# Fitting an antibody to replication factor A protein 3

A surface that mixes opposite charges, exposed backbone and hydrophobic side chains poses a chemical problem: a binder must cover the nonpolar parts while replacing the water it strips from the polar ones. Replication factor A protein 3 from Mycenaceae presented such a site to an antibody Fv. Nothing was measured in a laboratory; all structures and outcomes were computed.

Target sequence: MSTSTESFSSQRVNSSLLPSYTGKAVRLTCRPLRTSAAGWTVQAPDGGEVTVTLLSDQLSSDSFYEVKGQVVNGTTVKALQVMKLEDTLDMALVNDTINMMHDPRFFNKIFVEE

Starting antibody: VH: EVQLQESGPSLVKPSQTLSLTCSVTGDEVTSETWSWIRKFPGNKLEYMGYIDFSGNIKYHPSLKSRISITRDTSKNQYYLQLNSVTTEDTATYYCASREGDVWGAGTTVTVSS VL: DIVLTQSPATLSVTPGDSVSLSCRASQSVNDRLHWYQQKSHESPRLLIKYASIRNSGIPSRFSGSGSGTDFTLSINSVETEDFGMYFCQQDLKGLSTFGGGTKLEIK

Modelled complex:
């Protein structure tokens, strides 16, 4: 039996990863597209649209945000926290990073190249 | 289905104010970011400005001294006012969603004596 | 202001040809580059968003590529309905700007 300290950090995801995280807390980088009685529709780094519920903050169309929330299903996240990010974020680069972090091949390559 | 329809005068005299209305149906004017875009003779497009879901506005720097974009939530409309027009403001004016997936049919405005 | 330069200004082709339209930005716009089609007497129609994502309902013969400053719209096997104006647009910083357009016309 081993004793170890495990990380409690939530993972960064895009919209295509949401089904894999159902019931779990995630961090979603996004920009707001529209609002309604159901909450906010936001755009994830892969271009997919996600409904974010329980978010009462007034978001700006000019800003990017990180939503920490619990995944309800493949299209819906319940917000726990929201943090404003830089206004000129490169979402394609963010998406590439998320995909690399979830690729098992990269978790097996540490300090191999020059 | 979201639809946008421009309305206003087709002829305006120089030095007057151009006023246009965009009527929004199938969505609330407060639920999205809405834009005014114009196309000059010769096919040059100019993004004039927008009003977002929170009521924040942004204008083209060259128009900032004479443009106003507002909205009326009770009528589900948003508006363009352009003061002190000249013949160089002759164009087809469009309302559109900021994401660019919904456009009105456009209205041609001629500025002429 | 970010200037978008489209080339060529006019492209004359026969239906069935495959073509590429260029848009070059004066500074990086990341992936915030969008493509529109506008036929005579019609409103602009969004084709490609964020450089490479086809908008809903757009035929698969349209595709976009590029990032940063150099972007391409490709049309595989041009159909007669495809003739018209094509514009690129950036919306990364400040107020959005449009390119000057490429006219796609029948040879």
């Amino acid at each position: 039996m081993s004793t170890s300290t495990e990380s409690f950090s939530s993972q960064r995801v895009n919209s295509s990863l949401l089904p894999s995280y159902t019931g779990k807390a995630v961090r979603l980088t996004c920009r707001p597209l529209r609002t309604s009685a159901a909450g906010w529709t936001v755009q994830a780094p892969d271009g997919g649209e996600v409904t974010v519920t329980l978010l009462s903050d007034q978001l700006s169309s000019d800003s990017f945000y990180e939503v920490k929330g619990q995944v309800v299903n493949g299209t819906t996240v319940k917000a726990l926290q929201v943090m404003k990010l830089e206004d000129t974020l490169d979402m394609a680069l963010v998406n590439d990073t998320i995909n690399m972090m979830h690729d098992p091949r990269f978790f097996n390559k540490i300090f191999v190249e020059e | 289905e979201v639809q946008l329809q421009e309305s206003g005068p087709s002829l305006v005299k120089p030095s007057q104010t151009l006023s246009l209305t965009c009527s929004v149906t199938g969505d609330e004017v407060t639920s999205e970011t809405w834009s005014w875009i114009r196309k000059f003779p010769g096919n040059k497009l100019e993004y004039m400005g927008y009003i977002d879901f929170s009521g924040n506005i942004k204008y083209h720097p060259s128009l900032k001294s004479r443009i106003s974009i507002t909205r009326d939530t009770s009528k589900n409309q948003y508006y363009l006012q352009l003061n002190s027009v000249t013949t160089e403001d002759t164009a087809t004016y469009y309302c559109a969603s900021r994401e660019g997936d919904v456009w009105g049919a456009g209205t041609t405005v001629t500025v002429s004596s | 202001d970010i200037v978008l330069t489209q080339s060529p200004a006019t492209l004359s082709v026969t239906p069935g040809d495959s073509v590429s339209l260029s848009c070059r930005a004066s500074q990086s716009v990341n992936d915030r580059l969008h493509w529109y089609q506008q036929k005579s007497h019609e409103s602009p129609r969004l084709l490609i968003k964020y450089a490479s994502i086809r908008n809903s309902g757009i035929p698969s013969r349209f595709s976009g590529s590029g990032s940063g400053t150099d972007f391409t719209l490709s049309i595989n096997s041009v159909e007669t309905e495809d003739f018209g104006m094509y514009f690129c647009q950036q919306d990364l910083k400040g107020l959005s700007t449009f390119g000057g357009g490429t006219k796609l016309e029948i040879k």

Numbering is sequential along each chain. Each variant was built on and compared with the best design so far, called the reference.

## 1. Heavy F53Y and S54N

With heavy F53Y and S54N in place, the binder was predicted to fall far short of the reference. In CDR-H2, Phe53 had rested against target Pro32, Leu33, Trp40, Ser60 and Ser61, while Ser54 hydrogen-bonded to target Gln58 and the Leu59 backbone. The variant could not be placed reliably, and neither mutation could be blamed individually.

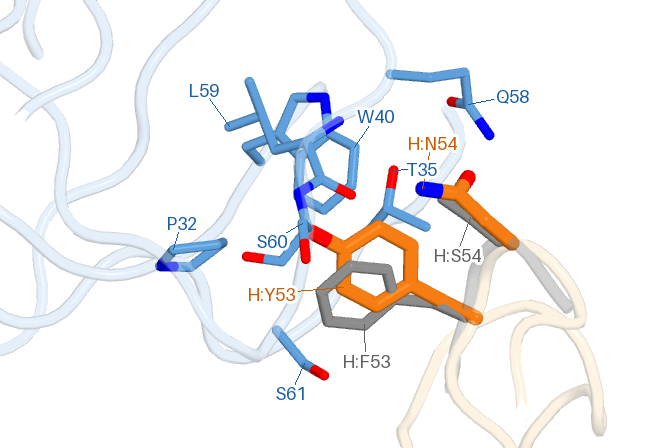
Heavy F53Y and S54N, overlaid on the earlier pose near target Pro32, Trp40 and Gln58, with old side chains gray, new ones orange and target residues blue. Each close-up shows one of several predicted models, with close polar atoms joined by dashes; the discussion ignores those that don't recur across predictions.

## 2. Heavy F53W

The computed reading of heavy F53W was a probable gain in affinity. Tryptophan kept most of phenylalanine's contacts, extended to target Arg34 and Thr35, and hydrogen-bonded to the target Leu59 backbone. Its broader ring and NH donor apparently outweighed the hydrogen bonds lost by heavy Asp52, Ser54 and Arg98. This variant became the reference.

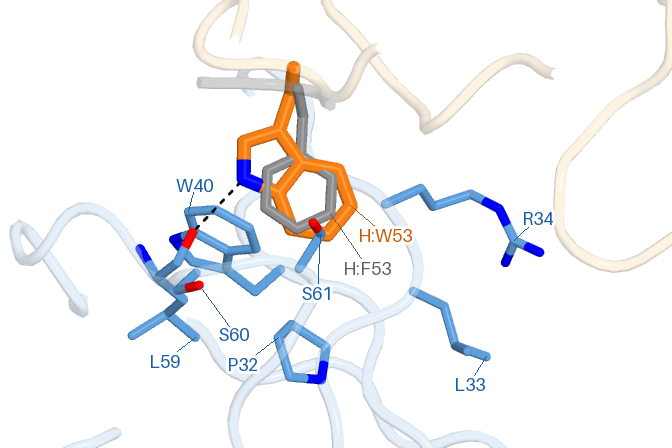
Heavy F53W beside target Pro32, Leu33, Arg34, Trp40 and Leu59.

## 3. Heavy S54I

Once heavy S54I was introduced, predicted binding weakened. A hydrogen bond to target Gln58 gave way to simple contact. A bulky, branched hydrocarbon probably fitted poorly beside this polar residue, and serine stayed.

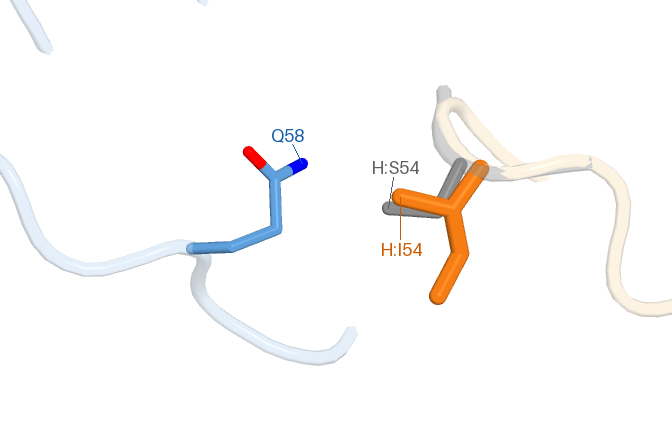
Heavy S54I beside target Gln58.

## 4. Light Y50F

Light Y50F was evaluated for target binding, and the prediction was unfavorable. This CDR-L2 ring still lay against target Gln43, but without its hydroxyl it lost the hydrogen bonds to target Arg31 and Gln43. Packing alone seemed insufficient here.

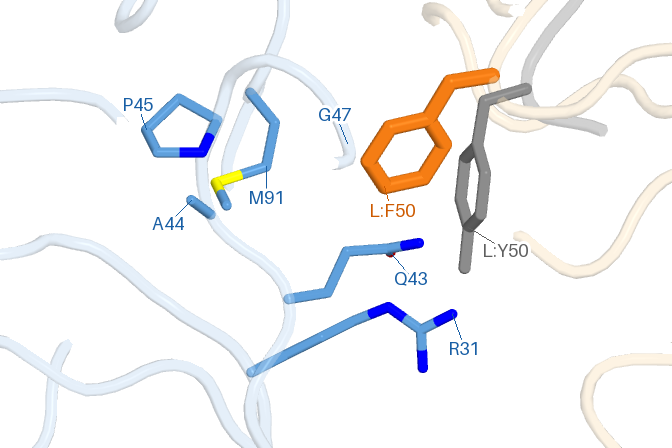
Light Y50F near target Arg31 and Gln43.

## 5. Heavy W53I

The modelled outcome of heavy W53I was a large loss. No dependable pose emerged, so the new contacts were unknown. Isoleucine presumably could not replace the broad ring that had spanned target Pro32 through Thr35 and Trp40.

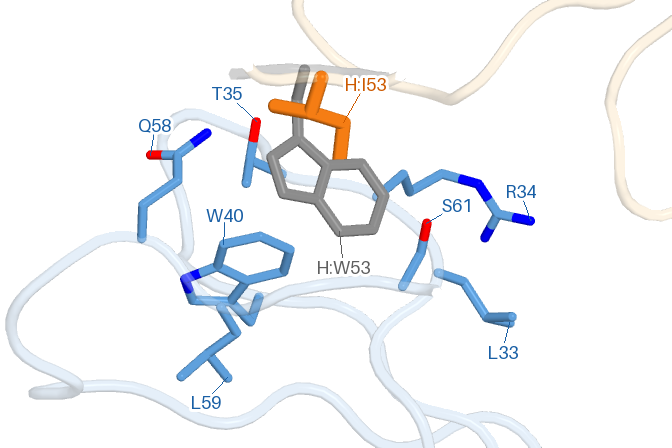
Heavy W53I near target Leu33, Thr35, Trp40 and Leu59.

## 6. Heavy E32A and light R32E

With heavy E32A and light R32E in place, the binder was predicted to outbind the reference. In CDR-L1, Arg32 had faced the like charge of target Arg31; glutamate formed a salt bridge instead. In CDR-H1, alanine gave up Glu32's salt bridge to target Arg34, but heavy Glu99 switched from target Arg31 to Arg34, also approaching target Glu49.

Both arginines thus had acidic partners, a plausible source of the gain, although neither mutation was tested alone. Both were carried forward.

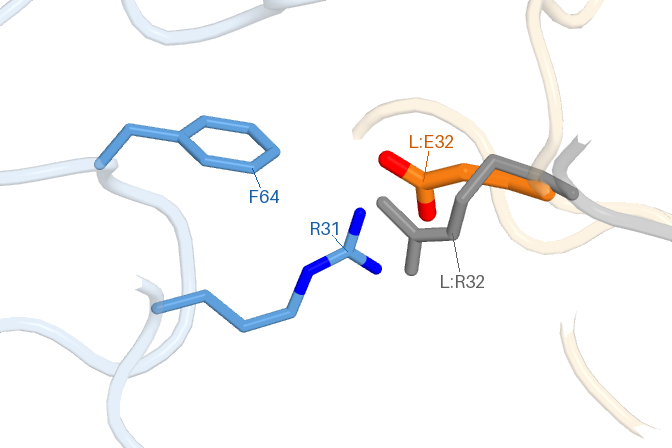
Light R32E near target Arg31 and Phe64.

## 7. Heavy D52N

The computed reading of heavy D52N was probably a steep drop in affinity. Asp52, in CDR-H2, had touched and hydrogen-bonded to target Ser61. Asparagine is similar in size, so the charge or hydrogen-bond acceptors may have mattered, but the variant's pose was too uncertain to tell.

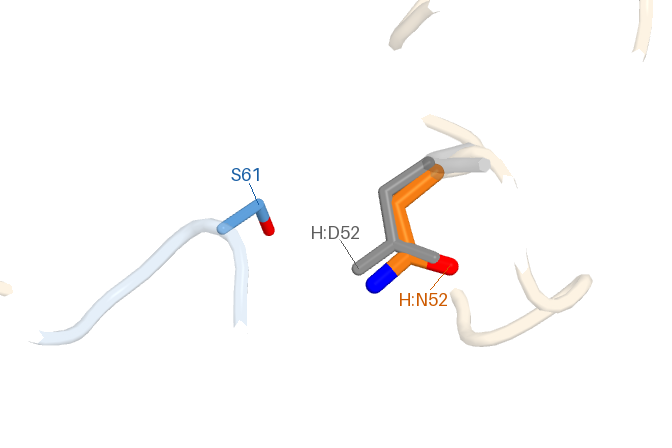
Heavy D52N, overlaid on the earlier pose beside target Ser61.

## 8. Light Y50W

Once light Y50W was introduced, predicted binding was about as strong as before. Tryptophan still lay against target Arg31 and Gln43 but hydrogen-bonded only to Gln43. Set beside the phenylalanine result, this suggested that the Gln43 bond was valuable. The reference kept tyrosine.

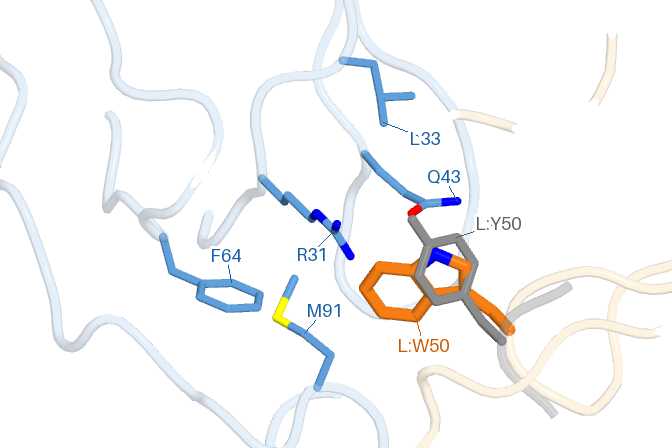
Light Y50W near target Arg31, Leu33 and Gln43.

## 9. Heavy W53L

Heavy W53L was evaluated, and the prediction was strongly unfavorable. No trustworthy pose was found. Leucine, like isoleucine, lacks both tryptophan's flat face and its donor for the target Leu59 backbone, so hydrophobicity alone was apparently inadequate.

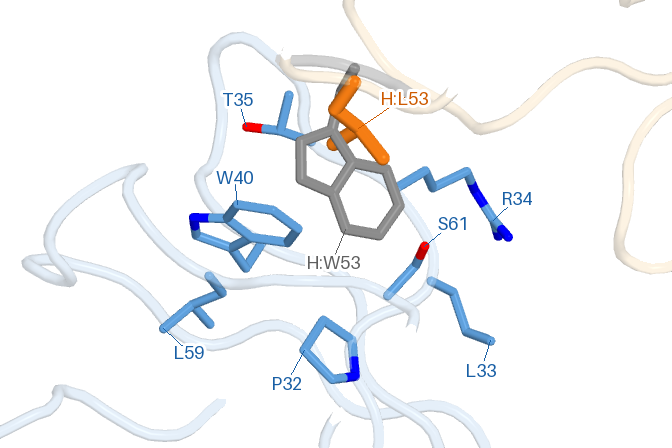
Heavy W53L near target Pro32, Leu33, Trp40 and Leu59.

## 10. Light Y50R

The modelled outcome of light Y50R was an improvement. Arginine gave up tyrosine's contact with target Arg31 but kept a hydrogen bond to target Gln43, added bonds to the target Ala44 and Pro45 backbone, and lay against target Met91. Light Asp31 also gained a bond to the target Ala92 backbone.

A long side chain ending in hydrogen-bond donors is well suited to exposed carbonyls, which probably explained the gain. This variant became the reference.

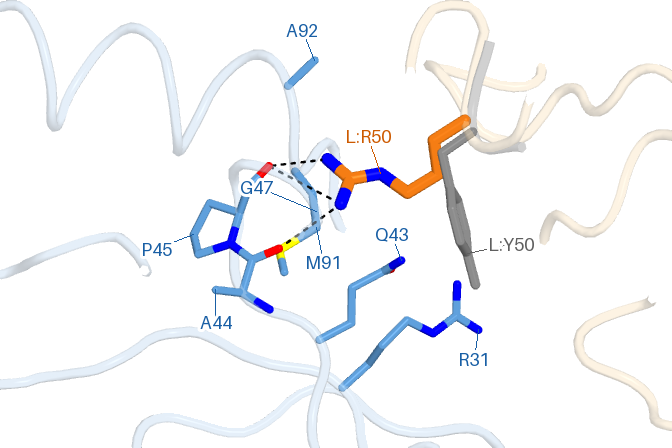
Light Y50R near target Gln43, Ala44, Pro45 and Met91.

## 11. Heavy S54A

With heavy S54A in place, the binder was predicted to roughly match the reference. Alanine lost the hydrogen bond to target Gln58 and only grazed it, suggesting that isoleucine's problem had been bulk. Meanwhile, heavy Glu99 returned from target Arg34 to Arg31, and light Glu32 lost its salt bridge, so those pairings seemed flexible. Serine was retained.

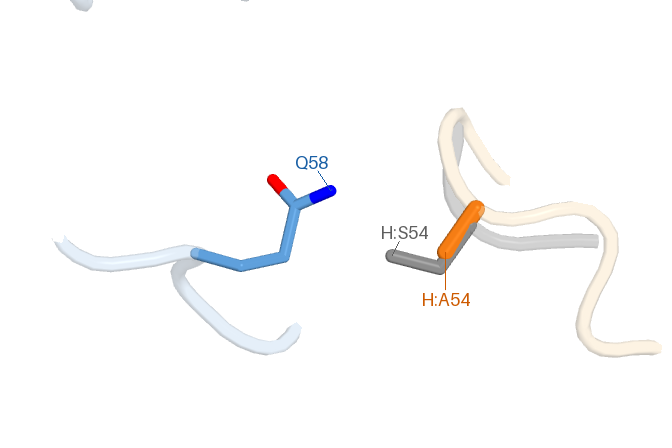
Heavy S54A beside target Gln58.

## 12. Light R50I

The computed reading of light R50I was a probable loss in affinity. Isoleucine met only target Gly47 and could not supply arginine's hydrogen bonds. Light Asp31 also lost its bond to target Ala92, and light Leu92 left target Thr88. Again, a purely nonpolar residue seemed ill suited here.

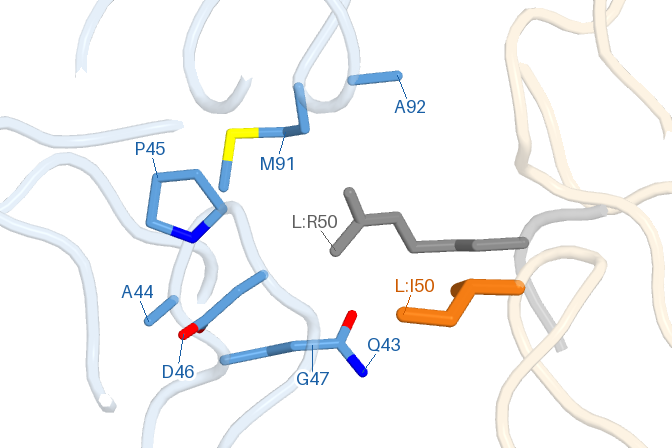
Light R50I near target Gln43, Pro45, Gly47 and Met91.

## 13. Heavy W53L

Once heavy W53L was introduced into the reference carrying light Arg50, predicted binding became far weaker. Leucine touched target Arg34, Thr35 and Trp40 but missed Pro32, Leu33, Leu59 and Ser61. Heavy Asp52 and Arg98 lost their bonds to target Ser61, although heavy Thr33 gained one. The large ring therefore seemed to support neighboring contacts too.

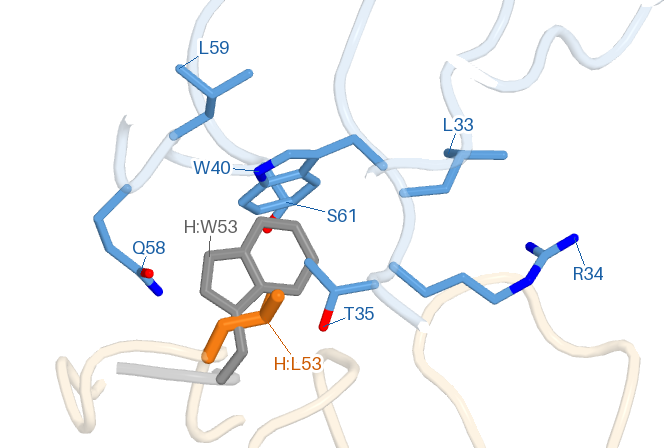
Heavy W53L near target Arg34, Thr35, Trp40 and Ser61.

## 14. Heavy Y50M and S54R

Heavy Y50M and S54R were evaluated together, and the prediction was very unfavorable. In CDR-H2, methionine lost tyrosine's hydrogen bond to target Asp62 and found no stable partner. Arginine lost serine's bond to target Gln58 and merely brushed target Asn99 in a shifted pose. Heavy Trp53 also left target Thr35. The missing hydroxyl at heavy position 50, the bulk at 54, or both could have been responsible.

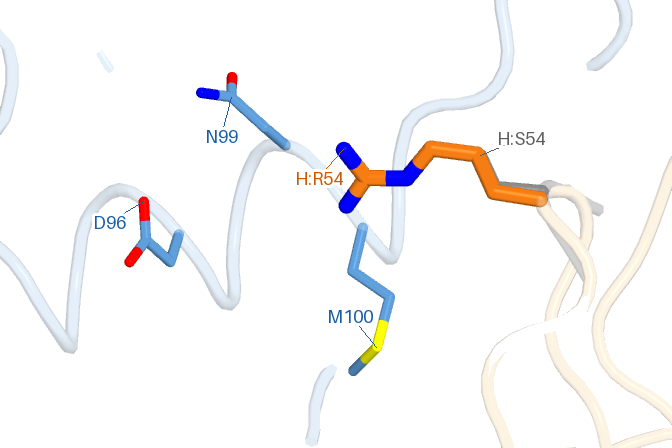
Heavy S54R near target Asp96, Asn99 and Met100, with the old binder overlaid on the new pose.

## 15. Light R50H

The modelled outcome of light R50H was a loss. Histidine still hydrogen-bonded to target Gln43, but the contacts with target Ala44, Pro45 and Met91 disappeared. It was probably too short to reproduce arginine's network.

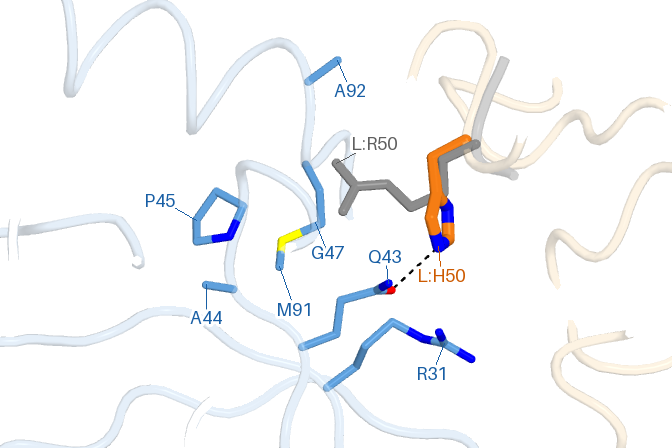
Light R50H near target Gln43, Ala44, Pro45 and Met91.

## 16. Heavy W53H

With heavy W53H in place, the binder was predicted to underperform the reference by a wide margin. Histidine kept the bond to the target Leu59 backbone and added one to target Gln58, yet packed only against target Thr35 and Trp40. Heavy Asp52 and Arg98 again released target Ser61. Since even phenylalanine had supported a pose, ring coverage seemed more important than hydrogen bonding.

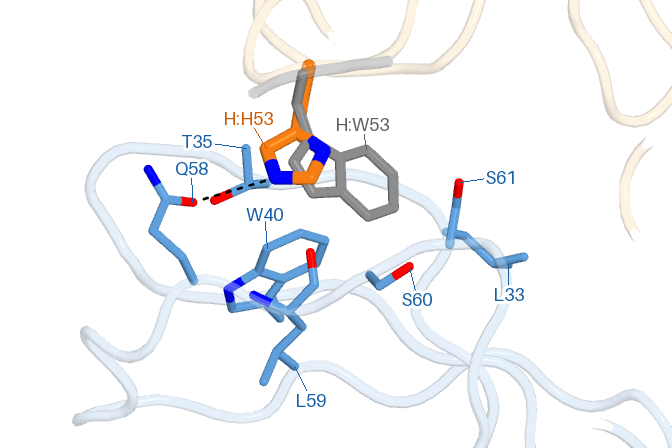
Heavy W53H near target Thr35, Trp40, Gln58 and Leu59.

## 17. Light N30W and D31I

The computed reading of light N30W and D31I was probably a large loss in affinity. In CDR-L1, Asn30 had touched target Asp90; tryptophan instead met target Gln43, Pro45, Met91 and Ala92. Isoleucine removed light Asp31's like-charge approach to target Asp90, but also its bond to target Ala92.

The pose shifted, and heavy Tyr50 and Arg98 both lost target Asp62. New light-chain contacts apparently could not compensate, though the two mutations' effects could not be separated.

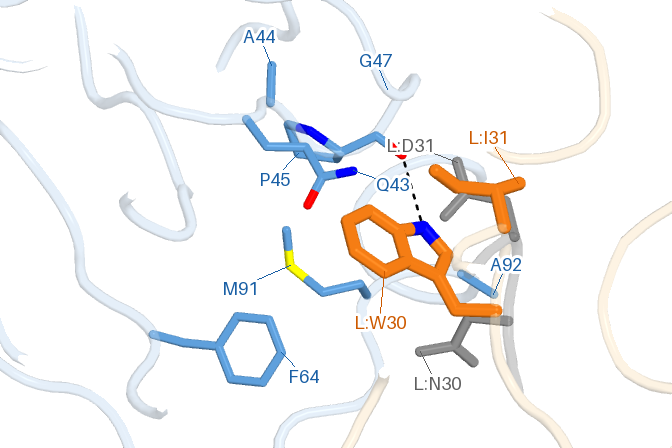
Light N30W and D31I near target Gln43, Pro45, Met91 and Ala92, with the old binder overlaid on the new pose.

## The resulting design

The best design was variant 10, combining heavy E32A and F53W with light R32E and Y50R. It was predicted to bind far better than the starting antibody, with a confidently modelled interface.

Final antibody: VH: EVQLQESGPSLVKPSQTLSLTCSVTGDEVTSATWSWIRKFPGNKLEYMGYIDWSGNIKYHPSLKSRISITRDTSKNQYYLQLNSVTTEDTATYYCASREGDVWGAGTTVTVSS VL: DIVLTQSPATLSVTPGDSVSLSCRASQSVNDELHWYQQKSHESPRLLIKRASIRNSGIPSRFSGSGSGTDFTLSINSVETEDFGMYFCQQDLKGLSTFGGGTKLEIK

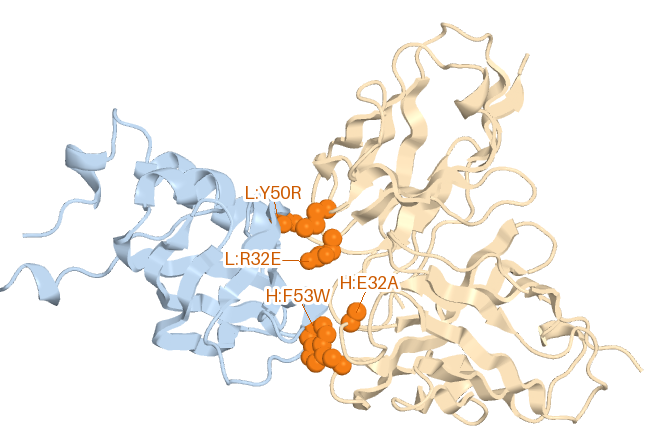
The final complex, with the target pale blue, the binder pale orange and side chains differing from the start shown as orange spheres.

## What this target wants

The predictions favored a broad aromatic at heavy position 53, best supplied by tryptophan, covering target Pro32 through Thr35 and Trp40. Beside it, they favored aspartate at heavy 52 for target Ser61 and a small residue at heavy 54. Heavy Tyr50 and Arg98 engaged target Asp62, though neither was tested alone.

At light position 50, they favored arginine, a long donor reaching target Gln43 and the adjoining backbone. Acidic partners for target Arg31 and Arg34 also appeared useful, with light Glu32 favored only as tested, alongside heavy Ala32.

The predictions argued against aliphatic residues or histidine at heavy 53, asparagine at heavy 52, bulk at heavy 54, purely nonpolar residues at light 50, and the hydrophobic pair at light 30 and 31 that displaced the binder.